Biochemist: A tyrosine sits among arginines in a loop of our target, an OmpR/PhoB-type domain-containing protein from an Actinomycetes bacterium.

The target sequence is: MEVGVVFGSVNHAAATTPTLQDDTLSLGPLELRLGDREALVSGVRASLTVREFEVLEALTERPDRVITREDVYGRVWGGRMPYRDRAVDVHVKRIRQKLGAIAPEWTFVHTHFGIGYRLSPEVTDGGQQ

The starting minibinder, 89 residues long, is: NEEEELSMEELKELAEEYFEGLKRYVREFNDLDDALERVYRVLFILYERGMDKKLVDRLFDYSDEFHDEDYDPEEFIEFLDKLIEILYQ

Here is the predicted structure of the unmutated complex.
């Protein structure tokens, strides 16, 4: 009964339902279509591999926050990151190359040396051109 | 008991054999990122099996330097040759 949901739900702190997001995350010019597993930059599809998309998605779960390499590894590959593993770093490098080819004036992924990575789209063309 | 029968010298020989096979893989396939991941997996196994940590870290350090550059199959093959060289210093 929708009436009971309306009256009772409103009183109980109308739980927010993220399903209206249509599985799409947007951060500046970056758009992740989670259902289709596609990334777009300014409307242009980035040709990410499955693993590259998964790494980018893991970073997007906490936008503007530093995510450790170990946490990204666990979310994408599962399990504990092996000693001195570079899989996350390799995939971030490829993501940067592919996104930068589409929108070179933007920096999307930022390195925090010794810690991990942060997804935060920022314009990088100040003063260099 | 197989772990006790694998001396460090035998482990180096197996790693070398794997790297030699990876050269053929690289020539046949255009997926150098996968090949590099396989290198790191070998180095992790050497680390887990108790190979000298200074040696293992030198192998990792060299691989980290290569990882930061664009490369092609021939450069990757040279990289593998250098790893084998370091392994037997």
């Amino acid at each position: 009964m929708e009436v009971g949901v309306v009256f009772g739900s409103v009183n109980h702190a109308a739980a927010t339902t993220p399903t209206l997001q249509d599985d799409t995350l947007s951060l500046g010019p970056l758009e992740l279509r989670l259902g289709d597993r596609e990334a777009l930059v300014s409307g242009v599809r980035a040709s990410l591999t499955v693993r590259e998309f998964e790494v980018l998605e893991a970073l997007t779960e906490r936008p503007d926050r530093v995510i450790t390499r170990e946490d990204v590894y666990g979310r994408v590959w599962g399990g504990r990151m092996p000693y001195r593993d570079r899989a996350v770093d390799v995939h971030v490098k490829r993501i940067r190359q592919k996104l930068g080819a589409i929108a070179p004036e933007w920096t999307f992924v930022h390195t925090h040396f010794g810690i991990g990575y942060r997804l935060s789209p920022e314009v990088t063309d100040g003063g260099q051109q | 008991n197989e772990e006790e029968e694998l001396s460090m010298e035998e482990l180096k020989e197996l790693a070398e054999e794997y790297f030699e096979g990876l050269k053929r893989y690289v020539r046949e396939f255009n997926d150098l990122d996968d090949a590099l991941e396989r290198v790191y997996r070998v180095l992790f196994i050497l680390y887990e099996r108790g190979m000298d940590k200074k040696l293992v870290d030198r192998l990792f350090d060299y691989s980290d330097e290569f990882h930061d550059e664009d490369y092609d199959p021939e450069e990757f093959i040279e990289f593998l040759d250098k790893l084998i060289e370091i392994l037997y210093q």

How do they meet?

Structural biologist: All structures and binding outcomes here are computed, not measured. The binder's helices 2 and 3 set aromatic rings against that tyrosine, Y83, and aspartates against the target's R84, R86 and R94.

Biochemist: Any binding benefit from L14E/V26F/E69N?

Structural biologist: Yes, a predicted benefit, making this the best design so far. None of the new residues holds a steady target contact, and E69 only grazed target K93. The binder shifts and its K53 gains a hydrogen bond to target Y83, but no single edit can take the credit.

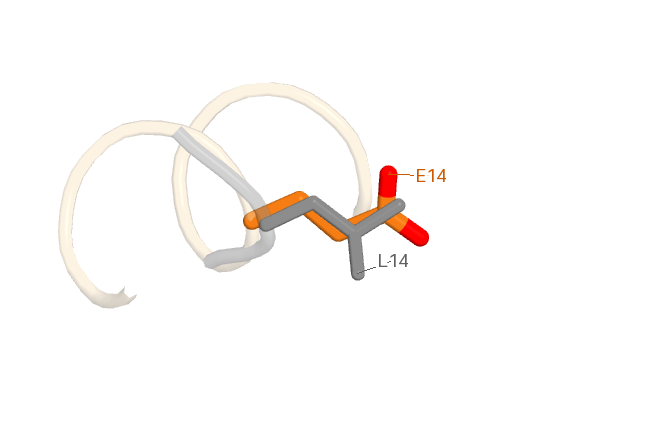
L14E, with no target residue near enough to draw; close-ups show old side chains gray, new ones orange and target residues blue. Dashes in these pictures mark polar contacts in a single prediction; the text goes by what most predictions agree on, which may be fewer bonds.

Biochemist: Building on that, is binding up, down or flat after D57A/D64N/D68I?

Structural biologist: Predicted to be sharply down, with no reliable placement on the target. D57 hydrogen-bonded to target Y83 and paired with R84, D64 bridged R84 and R86, and D68 paired with R86. Neutral replacements probably leave those arginines short of partners.

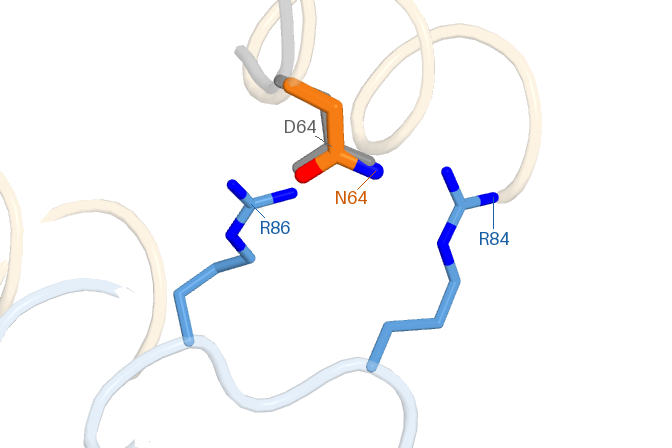
D64N overlaid on the earlier pose, beside target R84 and R86.

Biochemist: Is the D61F mutant an upgrade or a downgrade?

Structural biologist: A large predicted downgrade, leaving the binding arrangement uncertain. Phenylalanine cannot replace D61's salt bridge to target R84, so this lone edit suggests that the charge matters.

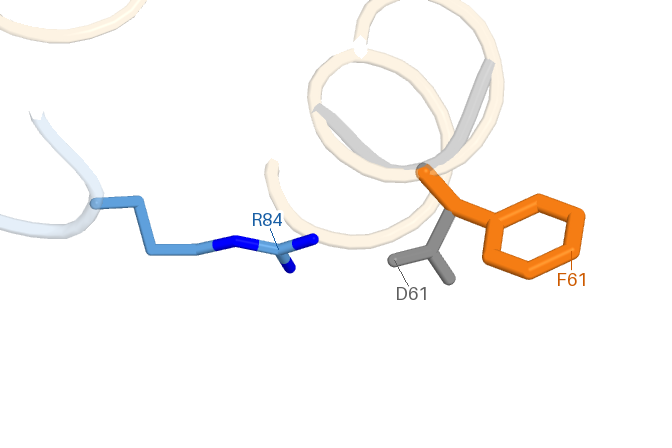
D61F overlaid on the earlier pose, beside target R84.

Biochemist: How does Y47G/F60L/D68W alter recognition of the target?

Structural biologist: Predicted recognition worsens greatly, and no convincing complex emerges. Y47 and F60 lay against target Y83, with F60 also meeting R84. Losing those rings could hurt, as could losing D68's bridge to target R86.

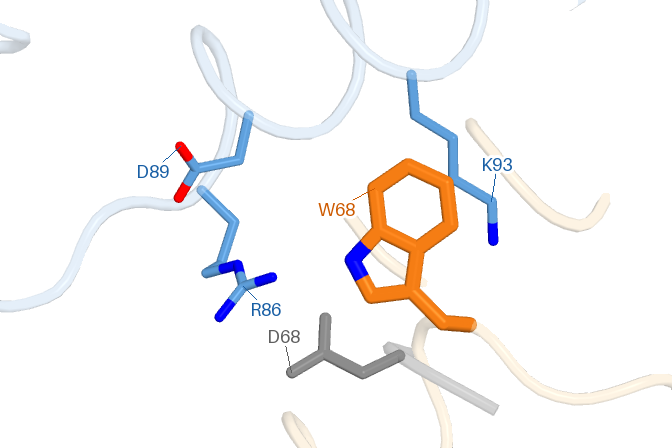
D68W overlaid on the earlier pose, with target R86, D89 and K93.

Biochemist: Any benefit from D68V alone?

Structural biologist: None. It's a severe predicted liability, with no dependable docking. Valine cannot pair with target R86 as the aspartate did, and that loss may suffice to explain the earlier mutants lacking D68.

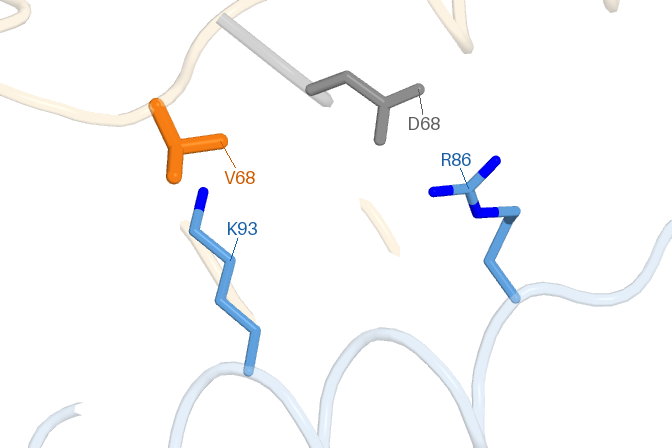
D68V overlaid on the earlier pose, with target R86 and K93.

Biochemist: Up, down or flat after Y40K/F60L?

Structural biologist: Far down in the prediction, with the binder's position unresolved. Y40 rested against target R86, where a lysine might be repelled, and leucine lacks the flat face F60 offered target Y83 and R84.

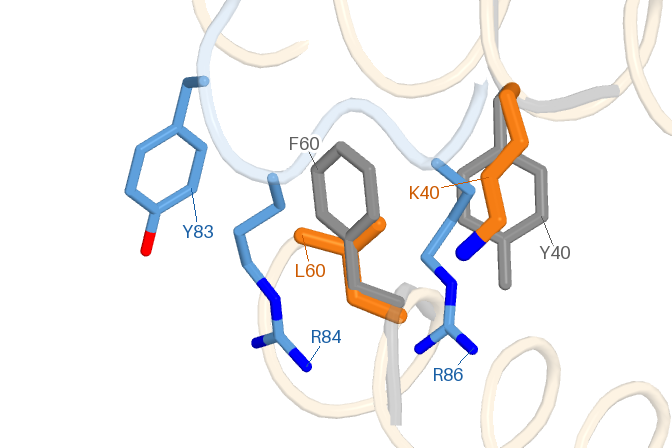
F60L and Y40K overlaid on the earlier pose, with target Y83, R84 and R86.

Biochemist: Is D33E/F44L/D68T an upgrade or a downgrade?

Structural biologist: A steep computed downgrade, without a trustworthy pose. D33 paired with target R94, and F44 covered target P82 and Y83. Since D68's bridge also disappears, we learn little about the other edits.

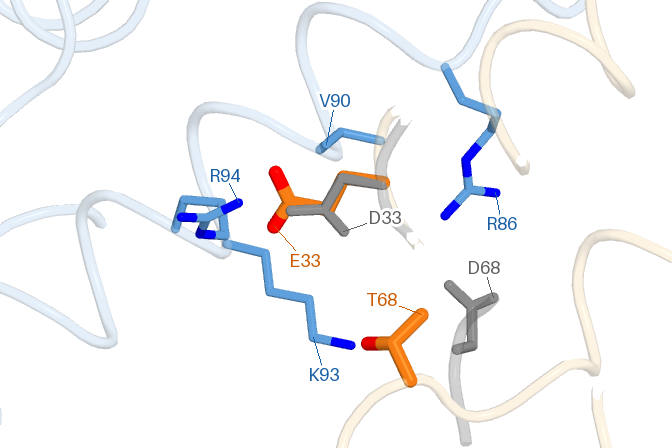
D33E and D68T overlaid on the earlier pose, with target R86, V90, K93 and R94.

Biochemist: What does F44Y/E48K/D57F do to recognition?

Structural biologist: Modelled recognition is much worse, and the docking is uncertain. E48 had no lasting contact, but F44Y adds a hydroxyl near target P82 and Y83, and D57F removes the acid linking target Y83 and R84. That loss is a plausible cause.

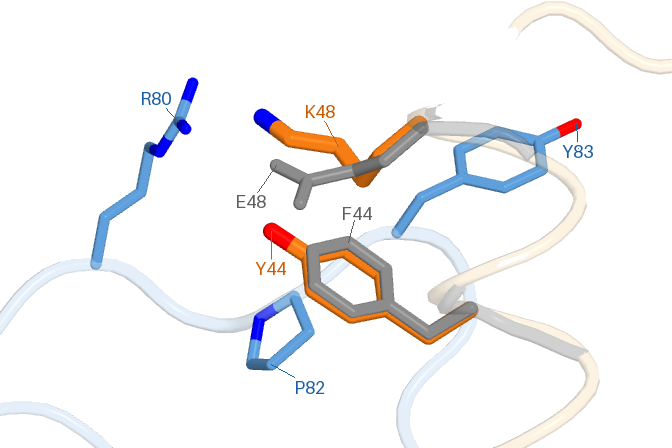
F44Y and E48K overlaid on the earlier pose, with target R80, P82 and Y83.

Biochemist: Any binding benefit from Y40F/F60Y/D64Q?

Structural biologist: None. It's a major predicted liability, with no clear binding mode. The ring against target R86 loses a hydroxyl, the ring against Y83 and R84 gains one, and glutamine cannot keep D64's salt bridges to those arginines. Similar shapes can carry quite different chemistry.

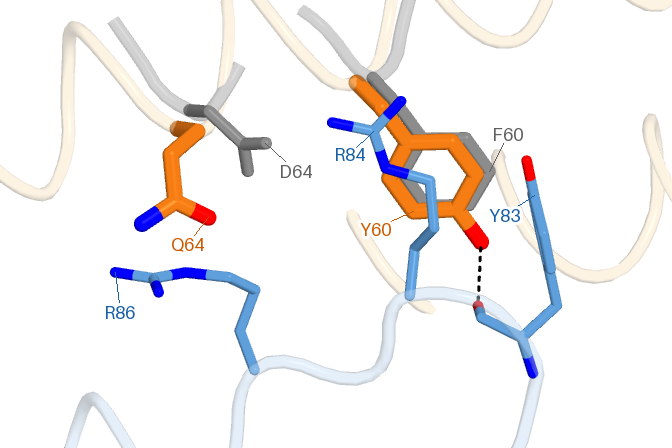
D64Q and F60Y, with target Y83, R84 and R86.

Biochemist: Up, down or flat after E48G/D68N/D70Q?

Structural biologist: Predicted binding is far down, and the binder cannot be placed reliably. E48 had no regular partner, whereas D68 paired with target R86 and D70 with target K93. The amides remain polar, which suggests polarity cannot stand in for charge.

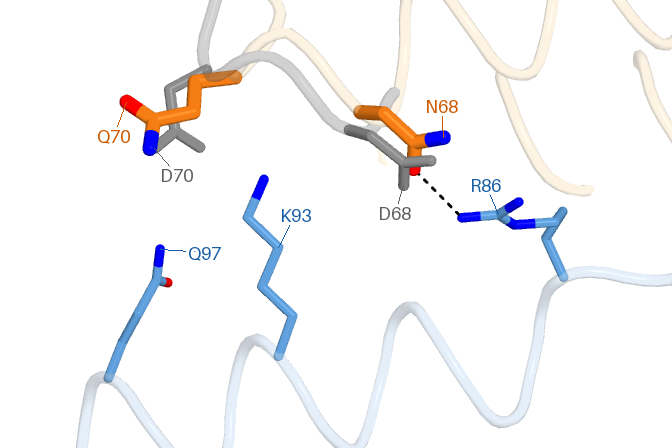
D68N and D70Q, with target R86, K93 and Q97.

Biochemist: Is H67L an upgrade or a downgrade?

Structural biologist: A predicted upgrade, so it joins L14E/V26F/E69N in the best design so far. Histidine hydrogen-bonded to target R86 and leaned on R86 and V90. Leucine gives up that bond but keeps the packing, and the shifted pose adds a backbone hydrogen bond to target K93. A nonpolar side chain may better suit valine and the arginine's hydrocarbon stem.

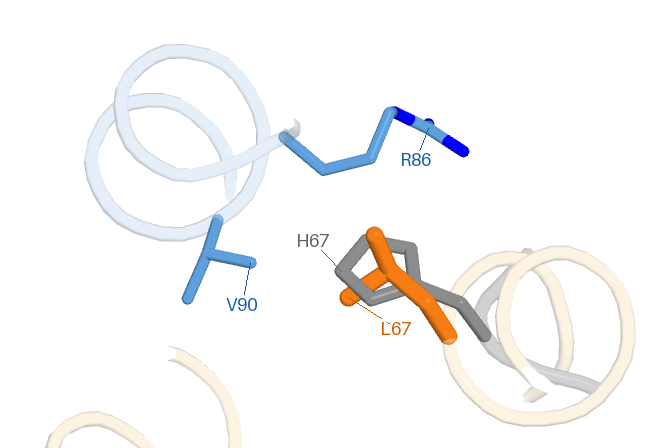
H67L, with target R86 and V90.

Biochemist: How does E37F/Y47W/D61Y alter recognition?

Structural biologist: It worsens greatly in the prediction. F37 nestles against target Y73, W77 and A87 but loses E37's hydrogen bond to W77. W47 still meets target Y83, and binder R41 reaches target P82. However, Y61 only brushes target R84, and binder D57 loses its hydrogen bond to Y83. The added packing apparently cannot repay the lost salt bridge and hydrogen bonds.

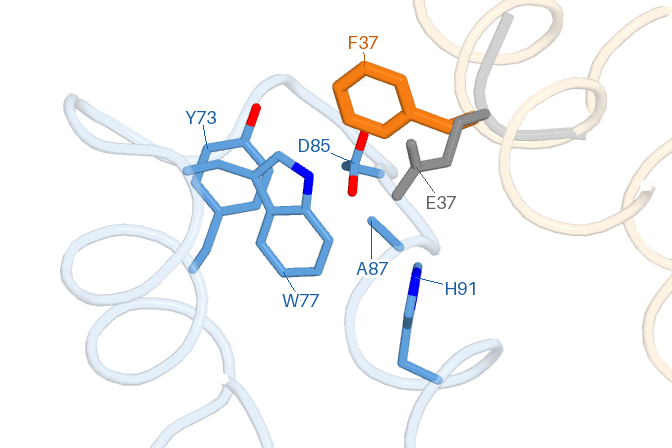
E37F, with target Y73, W77, D85, A87 and H91.

Biochemist: Any benefit from D33P/D57E?

Structural biologist: Yes, a computed benefit, and both edits carry forward. Proline gives up D33's bridge to target R94, keeps the packing against V90 and R94, and adds H91. It also removes a negative charge near target E52, possibly easing repulsion. E57 retains the bonds to target Y83 and R84, while binder Y71 now rests on target K93. Either edit could be responsible.

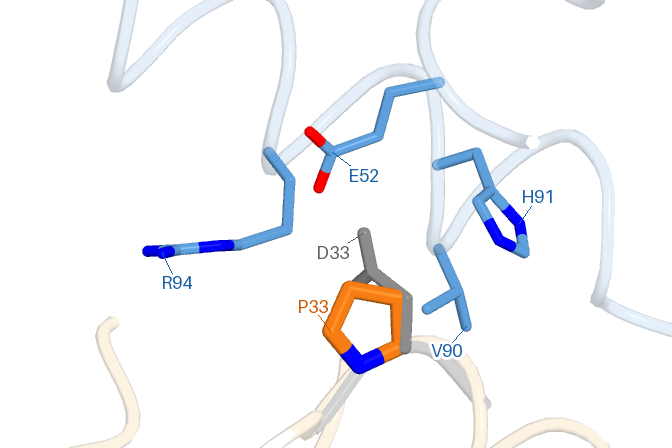
D33P, with the old binder overlaid on the new pose, beside target E52, V90, H91 and R94.

Biochemist: Up, down or flat after E17Q/D31E?

Structural biologist: Roughly flat by prediction, so neither is kept. Position 17 has no steady contact either way, and E31 loses only a glancing touch on target T49. Binder E57 gains packing against target Y83, to no evident advantage.

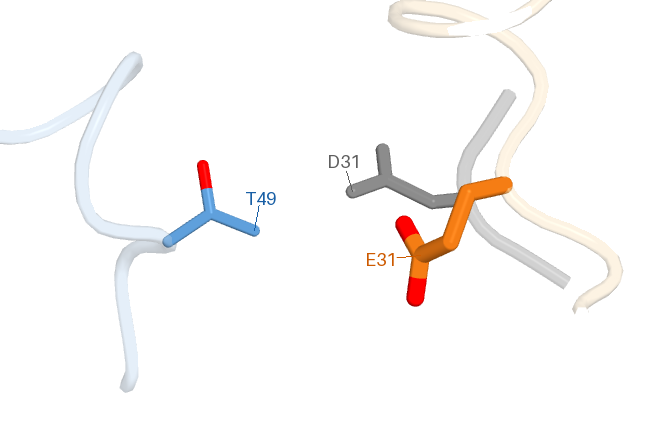
D31E, with target T49.

Biochemist: Is E14R an upgrade or a downgrade?

Structural biologist: Neither; a predicted sideways move, and E14 stays. The pose shifts, but neither side chain consistently engages the target, which may be why reversing the charge matters little.

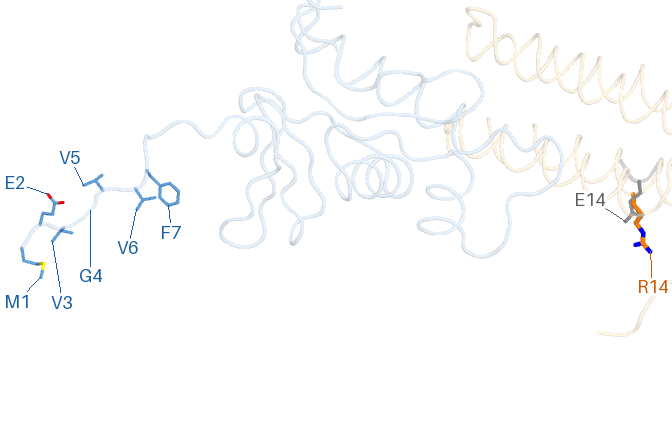
E14R, with target residues M1 through F7.

Biochemist: How does Y18L/R38Y/V42F alter recognition?

Structural biologist: Predicted recognition is essentially unchanged, so this mutant is set aside. These positions lack persistent target contacts before and after. The binder moves, bringing its Y40 against target D85 and its E57 against target Y83, without a net gain.

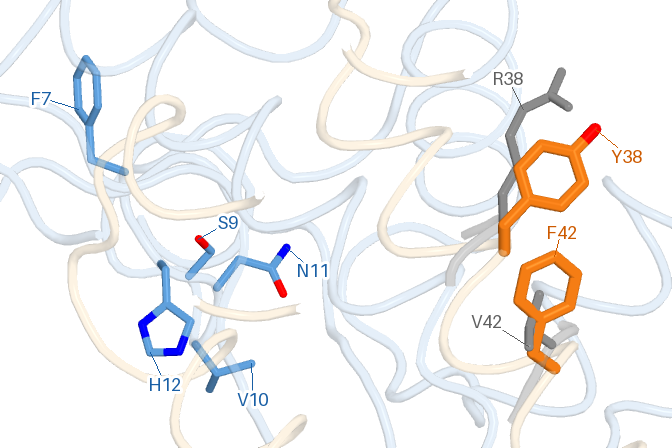
R38Y and V42F, with target F7, S9, V10, N11 and H12.

Biochemist: Any binding benefit from M8E/S63R/P73E?

Structural biologist: Yes, a predicted benefit, and the edits are kept. None of the old residues had a steady target contact, nor does E8. R63 hydrogen-bonds to the backbone of target R84 and lies against R86, despite R84's like charge nearby. Binder E73, on helix 4, forms a salt bridge with target R94.

In the shifted pose, binder Y40 meets target P82 and Y83 and hydrogen-bonds to Y83's backbone, while P33 leaves target H91 and E37 leaves target W77. The new contacts plausibly outweigh those losses, though each edit's share is unknown.

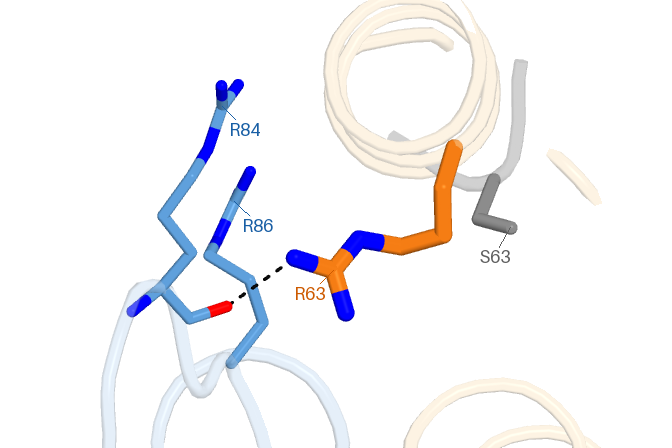
S63R, with target R84 and R86.

Biochemist: Which design is best overall?

Structural biologist: That last mutant, carrying M8E/L14E/V26F/D33P/D57E/S63R/H67L/E69N/P73E. It is predicted to bind far better than the start, with a confidently modelled interface.

Its sequence is: NEEEELSEEELKEEAEEYFEGLKRYFREFNDLPDALERVYRVLFILYERGMDKKLVERLFDYRDEFLDNDYDEEEFIEFLDKLIEILYQ

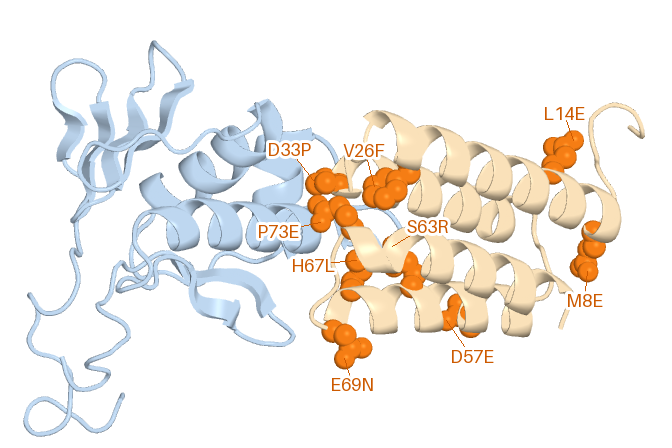
The final complex, with the target pale blue, the binder pale orange and side chains that differ from the start as orange spheres.

Biochemist: So what does this target want from a binder?

Structural biologist: The predictions favor acids facing its basic residues: binder E57, D61 and D64 for target R84, D64 and D68 for R86, D70 for K93, and E73 for R94. The case is clearest for D61 and D68, each edited alone.

They also favor keeping binder Y40, F44, Y47 and F60 around target Y83, although those rings change only alongside other edits. Beside target V90, nonpolar side chains fare well: leucine at binder position 67 and, less certainly, proline at 33.

Avoid trading the arginine-facing acids of helix 3 for hydrophobic residues or even amides, and be wary of stripping the rings from around the target's tyrosine.